# Design review: a minibinder for a DinB-like protein

The starting design was a 65-residue helical minibinder, set against a largely helical site on a DinB-like domain-containing protein from Planctomycetota. All structures and binding outcomes here were computed, not measured.

Target sequence: MRTPTSAIQVYQSQLVFARTKTLATLDELLKTDPTGRILGWRPGQGRAHFAWQILHVGITEELFATERLMARPAAFADLVPRFKGGSTPDEEIPEAELIRNVLSETRQHLFSALSTFNDDDLGVIPEPLRDRGWNLERVLQVLAWHEAHHQGQAHAALNLYKATHG

Starting design: PTFLDVFLDILFPDDEELNDLDDPDMKGLTPEEREEKRKQKRLERAQARYGGNPALLAFYLSYYQ

Folding the sequences together gives this model.
Amino acid sequence: MRTPTSAIQVYQSQLVFARTKTLATLDELLKTDPTGRILGWRPGQGRAHFAWQILHVGITEELFATERLMARPAAFADLVPRFKGGSTPDEEIPEAELIRNVLSETRQHLFSALSTFNDDDLGVIPEPLRDRGWNLERVLQVLAWHEAHHQGQAHAALNLYKATHG
Amino acid sequence: PTFLDVFLDILFPDDEELNDLDDPDMKGLTPEEREEKRKQKRLERAQARYGGNPALLAFYLSYYQ
């Protein structure tokens, strides 16, 4: 007998769908500028470039999958301080292949962490999130929103790039 | 800075609530205290970026009323 679809599985399905949009945006960036230098372009002084916007999605997933849900150290220790929330985008621009690999690996870590939970855990507040008071359901809501939010910013920035680069 | 810079700041907001998770200044605060601290930090950034042009600063702050 097939097990009914869980709430966690619904969020995972949404995350898979959102990732297709993020990867399509990355594909369009490279189609727009095959040299890949567009990954370092910023829509304004001090604003994040495309590489930060997209890699930030993966790094945020990694921090939730490890430190925040499981109290374990994050992978990509060199990238975390450069791409986590609140970081200052630097001029060391990762190549698209690195970005794709990080997104894939952080997603694997997230889904591996989620496989240890079930819907009875939706109301549980992981110890690292005790101060904020976020339970698993809130984490899933945030993750489902977060990628789409940054993909939307990247999409808007790409439209601006095209309008200003003829 | 120009009005376009202000518009871009509005269009590309920070992950303010998520950034709080790692901010030691936010530790132990109630939701209301965190929101007030976020407003304070936003004002400080706006002053640093736009404080030399009162019209730009006022425009930016009017969005975050």

In the binder's first helix, D9 paired with target R47, and F12 rested on target P43, Q153, A156 and A157. Binder L18, in the second helix, and L21, just beyond it, shared a hydrophobic patch around target F64 and W134. Binder D20 and D22 formed salt bridges with target R132 and R68, respectively.

Each variant mutated the reference, meaning the best binder so far, and was compared with it.

## Variant 1

The mutations were L to Y at position 8, which grazed target P43 and R47, and G to K at position 28, whose backbone hydrogen-bonded to target D131. Predicted affinity was essentially unchanged, and the reference stood. Binder Y8 packed against target P43 and R47 and bonded to the backbone of A156, a gain perhaps offset by losing the D131 bond.

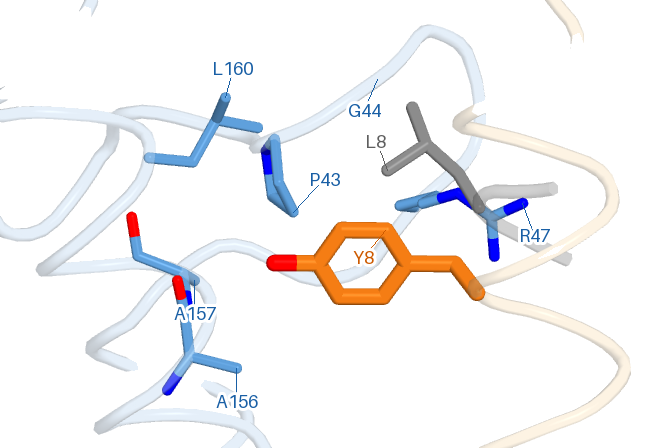
L to Y at position 8 near target P43, R47 and A156, with the old side chain gray, the new orange and target residues blue. Throughout, dashed lines are the polar contacts of just the one model drawn; some don't hold up in repeat predictions, and the text doesn't count them.

## Variant 2

D to Q at position 9 altered the partner of target R47, while D to Y at position 15 replaced a loop residue hydrogen-bonded to target H56, H146 and H150. Predicted affinity fell sharply. No reliable pose emerged, but lost charge pairing or tyrosine's bulk could have been responsible.

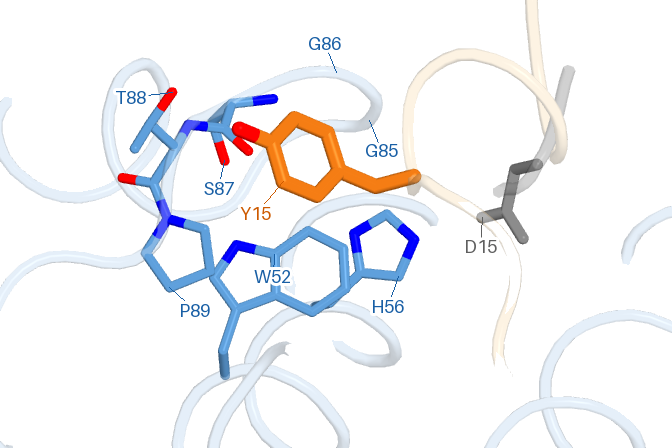
D to Y at position 15, overlaid on the reference pose near target W52 and H56.

## Variant 3

This variant combined P to G at position 13, N to V at 19 and L to F at 21. The old residues touched, respectively, target Q153; G85 and G86; and F64, R68, R132 and W134. Predicted affinity stayed about level, so none was kept. Binder F21 additionally reached target L129, while binder D15 lost its histidine bonds. Gains and losses may have cancelled.

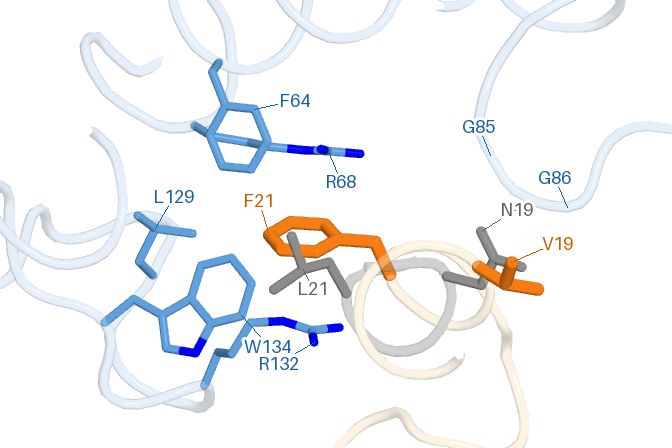
L to F at position 21 and N to V at 19, with target F64, G86 and L129.

## Variant 4

In the second helix, N to T at position 19 changed the contact with target G85 and G86, and D to W at 20 changed the partner of target R132. Predicted affinity was lower. The binder's placement was uncertain, though removing a salt bridge was a plausible cost.

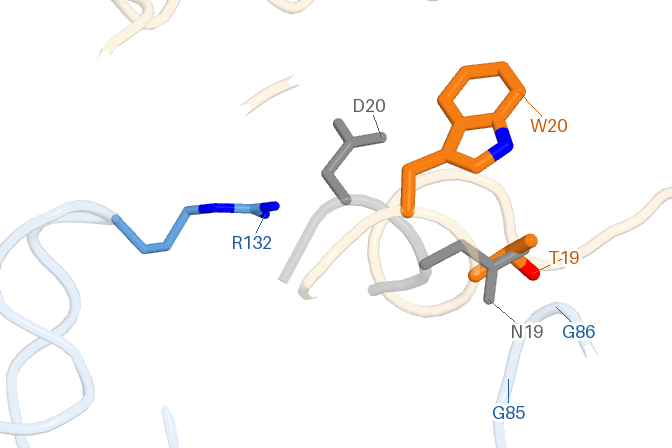
N to T at position 19 and D to W at 20, with target G85, G86 and R132.

## Variant 5

P to D at position 13, beside target Q153, came with L to G at 21, on the hydrophobic patch, and K to R at 41, which had no stable contact. Predicted affinity fell, and the pose was unresolved. Glycine may have left the patch uncovered.

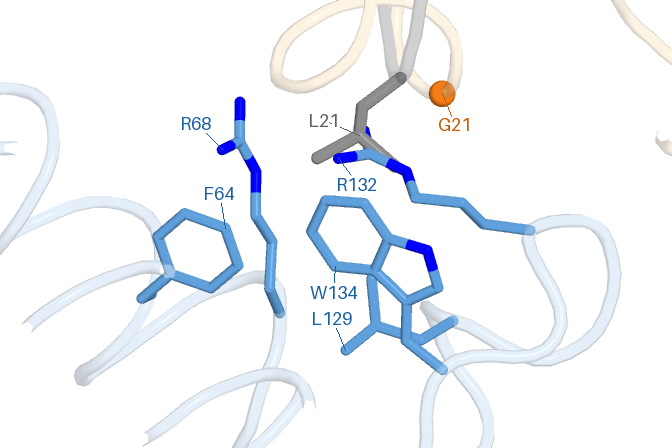
L to G at position 21, with target F64, R68 and W134.

## Variant 6

The mutations were P to E at position 13, D to E at 14 and L to F at 21. Binder P13 had bonded through its backbone to target Q153, binder D14 had grazed target R47, and binder L21 had occupied the patch. Predicted affinity rose substantially, making this the reference.

Binder E13 kept the backbone bond, and E14 reached target W52 and the backbone of target G86. Binder F21 again added target L129. Since variant 3 also carried F21 without a net gain, glutamate's longer reach at 14 may have mattered, although no mutation was tested alone.

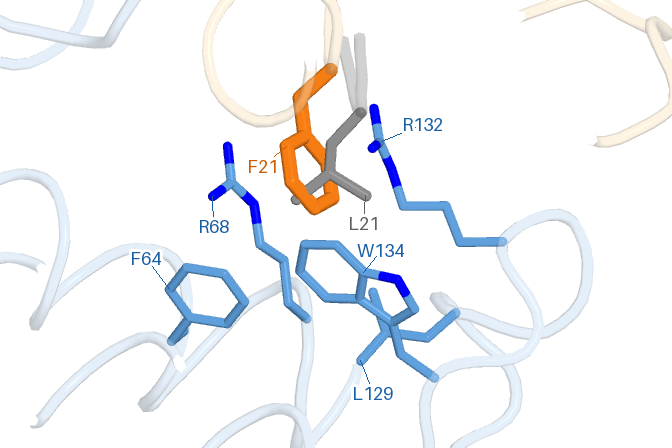
L to F at position 21 among target F64, R68, L129, R132 and W134.

## Variant 7

N to A at position 19 replaced a side chain bonded to the backbone of target G86, and L to A at 57 changed a fourth-helix residue without steady contacts. Predicted affinity was higher, and both mutations entered the reference. Binder A19 only brushed the target glycines, but binder D20 gained a backbone bond to target R132, and binder D22 a salt bridge with target R68. Alanine may have favored the short helix and settled its neighbors.

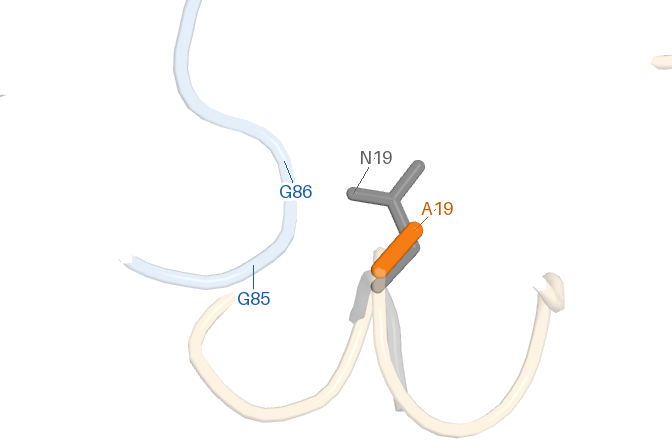
N to A at position 19 beside target G85 and G86.

## Variant 8

F to P at position 3, off the interface, accompanied E to A at 13, bonded to target Q153, and E to D at 14, against target W52, G85 and G86. Predicted affinity dropped. Binder A13 retained the backbone bond, while D14 kept target W52 but exchanged the glycines for target H150. The shorter reach, or proline in the first helix, could explain the decline.

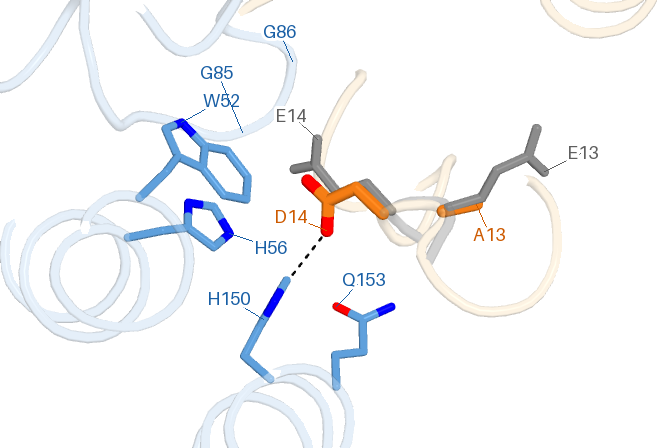
E to D at position 14 and E to A at 13, with target W52, H150 and Q153.

## Variant 9

Three mutations came together: A to I at position 19, by the target glycines; F to E at 21, on the patch; and R to E at 38, near the like-charged target R132. Predicted affinity was far lower, with no dependable pose. A carboxylate on the hydrophobic patch probably outweighed any relief of repulsion.

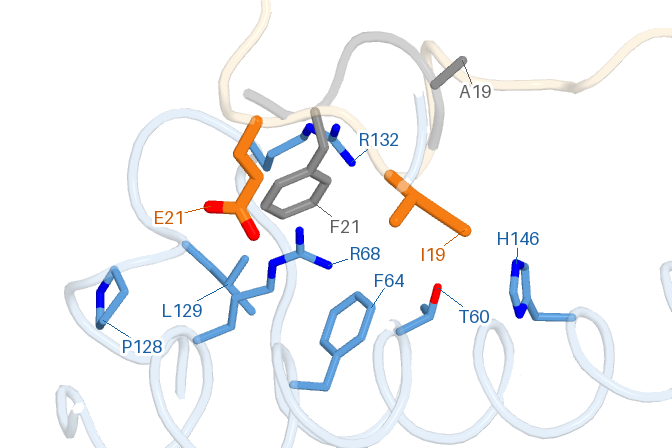
F to E at position 21 and A to I at 19, with target F64, R68 and L129.

## Variant 10

E to D at position 13 and F to L at 21 changed the contacts with target Q153 and the patch, while D to N at 22 neutralized the partner of target R68 and K84. Predicted affinity fell. Binder D13 scarcely met target Q153, binder L21 missed target R68 and L129, and binder N22 made hydrogen bonds in place of salt bridges. Any of these could have contributed.

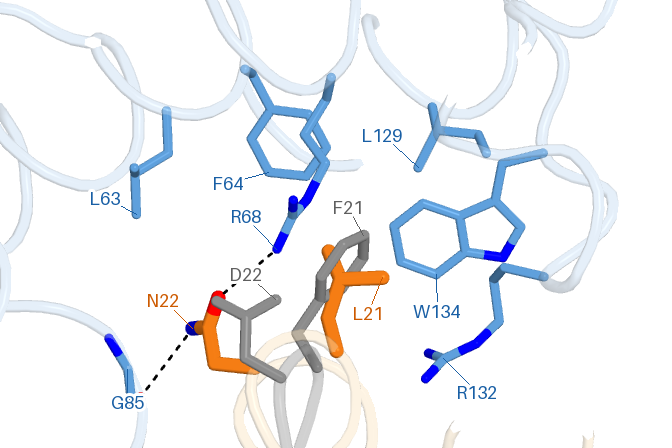
F to L at position 21 and D to N at 22, with target F64, R68 and G85.

## Variant 11

L to I at position 18 reshaped a side chain touching target F64, W134, V142, W145 and H146. E to A at 36 and G to D at 52 lay outside the interface. Predicted affinity hardly moved, and the reference was retained. Binder I18 touched only target W145 and H146, so the contacts did not explain this tolerance.

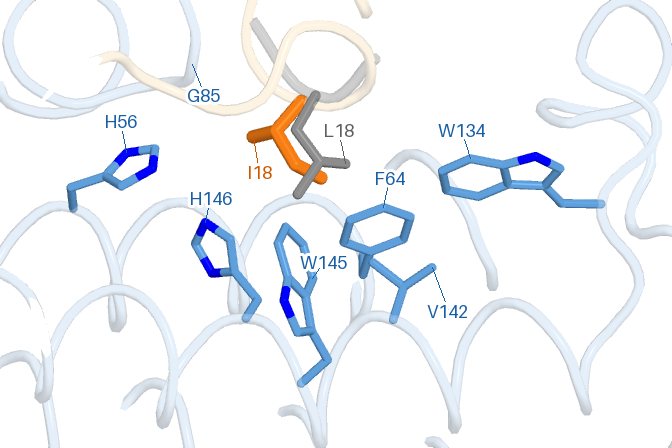
L to I at position 18, with target F64, W145 and H146.

## Variant 12

F to L at position 21, on the patch, was paired with G to Y at 28, which skimmed target D131. A large fall in predicted affinity followed. Binder Y28 remained peripheral, whereas L21 lacked contact with target F64 and L129, and binder E14 left target W52. Reduced coverage of the patch was the likelier cause.

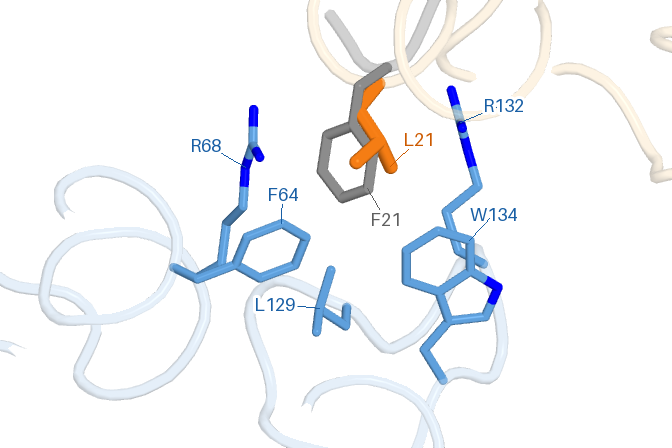
F to L at position 21, with target F64, L129 and W134.

## Variant 13

A to N at position 19 restored the original residue beside the target glycines, alongside K to R at 39, which had no lasting contact. Predicted affinity was lower. Binder N19 regained its bond to target G86, but binder E14 lost target G85. Together with variant 7, this suggested that alanine suited the position better despite making no such bond.

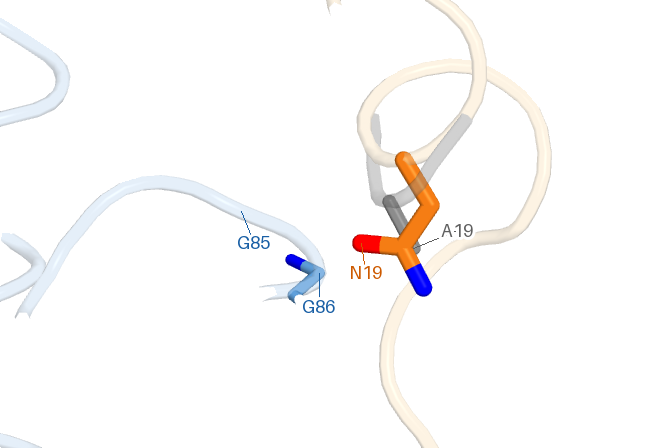
A to N at position 19 beside target G85 and G86.

## Variant 14

E to W at position 14 enlarged the residue against target W52, G85 and G86, and L to Y at 18 enlarged one on the patch. Predicted affinity fell steeply. The binder could not be placed reliably; crowding at either site was a possible reason.

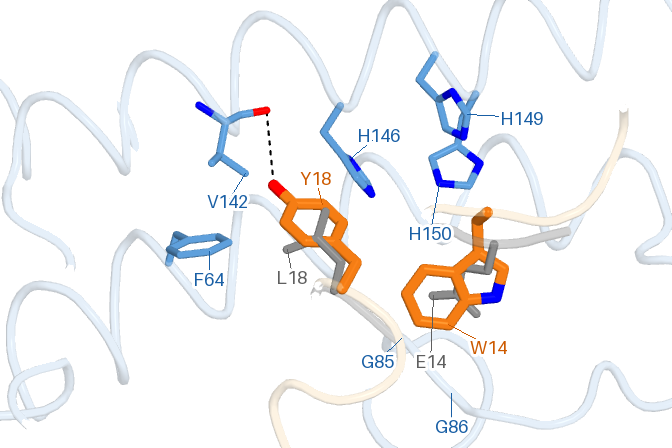
L to Y at position 18 and E to W at 14, with target F64, G86 and H146.

## Variant 15

L to P at position 8, against target R47, joined E to H at 13, bonded to target Q153, and E to D at 14, against target W52 and the glycines. Predicted affinity was much lower. Binder H13 preserved the backbone bond, but D14 lost the glycines and P8 made only glancing contact. Proline may also have distorted the first helix.

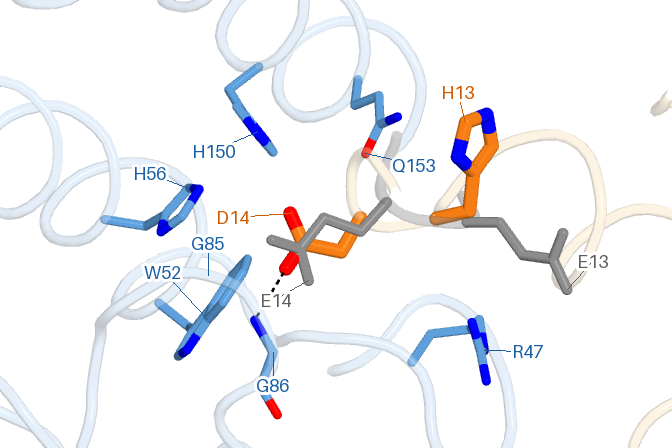
E to D at position 14 and E to H at 13, with target W52, G86 and Q153.

## Variant 16

The mutations were D to L at position 15, which lay against target W145, and L to T at 18, on the patch. Predicted affinity dropped markedly. Binder L15 added target H149, but binder T18 retained only target H146, and neighboring contacts were lost. Threonine was probably too small and polar, though leucine at 15 may have shared the blame.

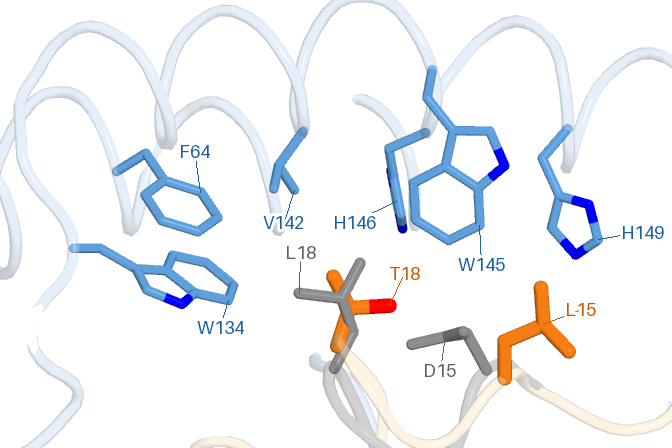
L to T at position 18 and D to L at 15, with target W145, H146 and H149.

## Variant 17

This variant made L to F at position 8, against target R47; L to F at 11, backbone-bonded to target Q153; and E to Y at 14, against target W52 and the glycines. Predicted affinity was far lower, and no trustworthy pose resulted. As in variant 14, a ring at 14 may have fitted poorly.

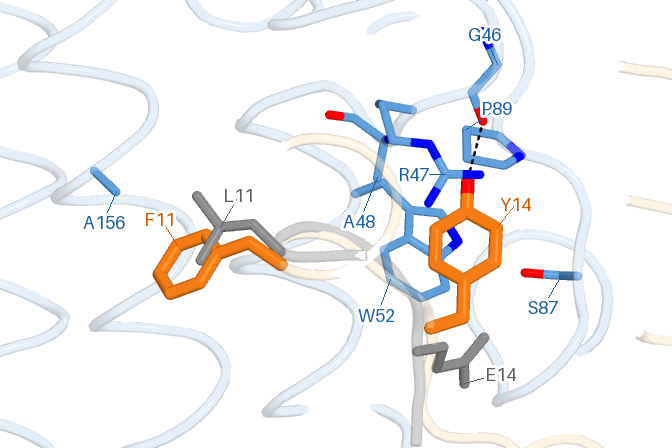
E to Y at position 14 and L to F at 11, with target R47, W52 and A156.

## Variant 18

D to W at position 9, E to T at 14 and F to E at 21 replaced partners of target R47, W52 and the patch, respectively. Predicted affinity fell heavily. The pose was too uncertain to interpret, but disrupting several anchors at once was a likely cause.

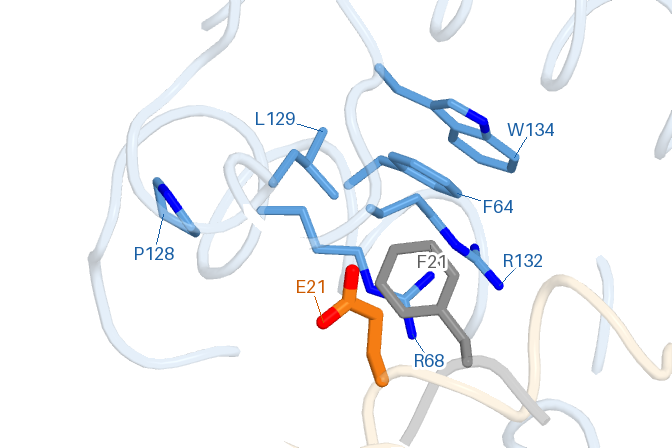
F to E at position 21, with target F64, L129 and W134.

## The final design and the target's preferences

Variant 7 was the best overall, with a confidently modelled interface and far higher predicted affinity than the start. It carried P to E at position 13, D to E at 14, N to A at 19, L to F at 21 and L to A at 57.

Final design: PTFLDVFLDILFEEDEELADFDDPDMKGLTPEEREEKRKQKRLERAQARYGGNPALAAFYLSYYQ

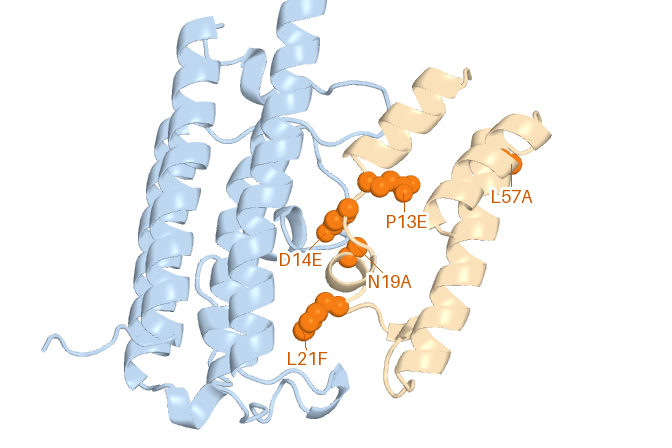
The final complex, with the target pale blue, the binder pale orange and side chains differing from the start as orange spheres.

Because mutations always came in groups, individual preferences remained inferences. The predictions favored phenylalanine at binder position 21 and leucine or isoleucine at 18 for the target's hydrophobic surface, glutamate at 14 to reach target W52 and G86, and alanine at 19. They also favored keeping acids at 9, 20 and 22 opposite the target's basic residues. Binder F12 packed broadly but was never varied, and position 13 bonded through its backbone.

The predictions argued against glycine or glutamate at 21, threonine or tyrosine at 18, shorter or aromatic residues at 14, bulky replacements for D15, and new prolines in the first helix.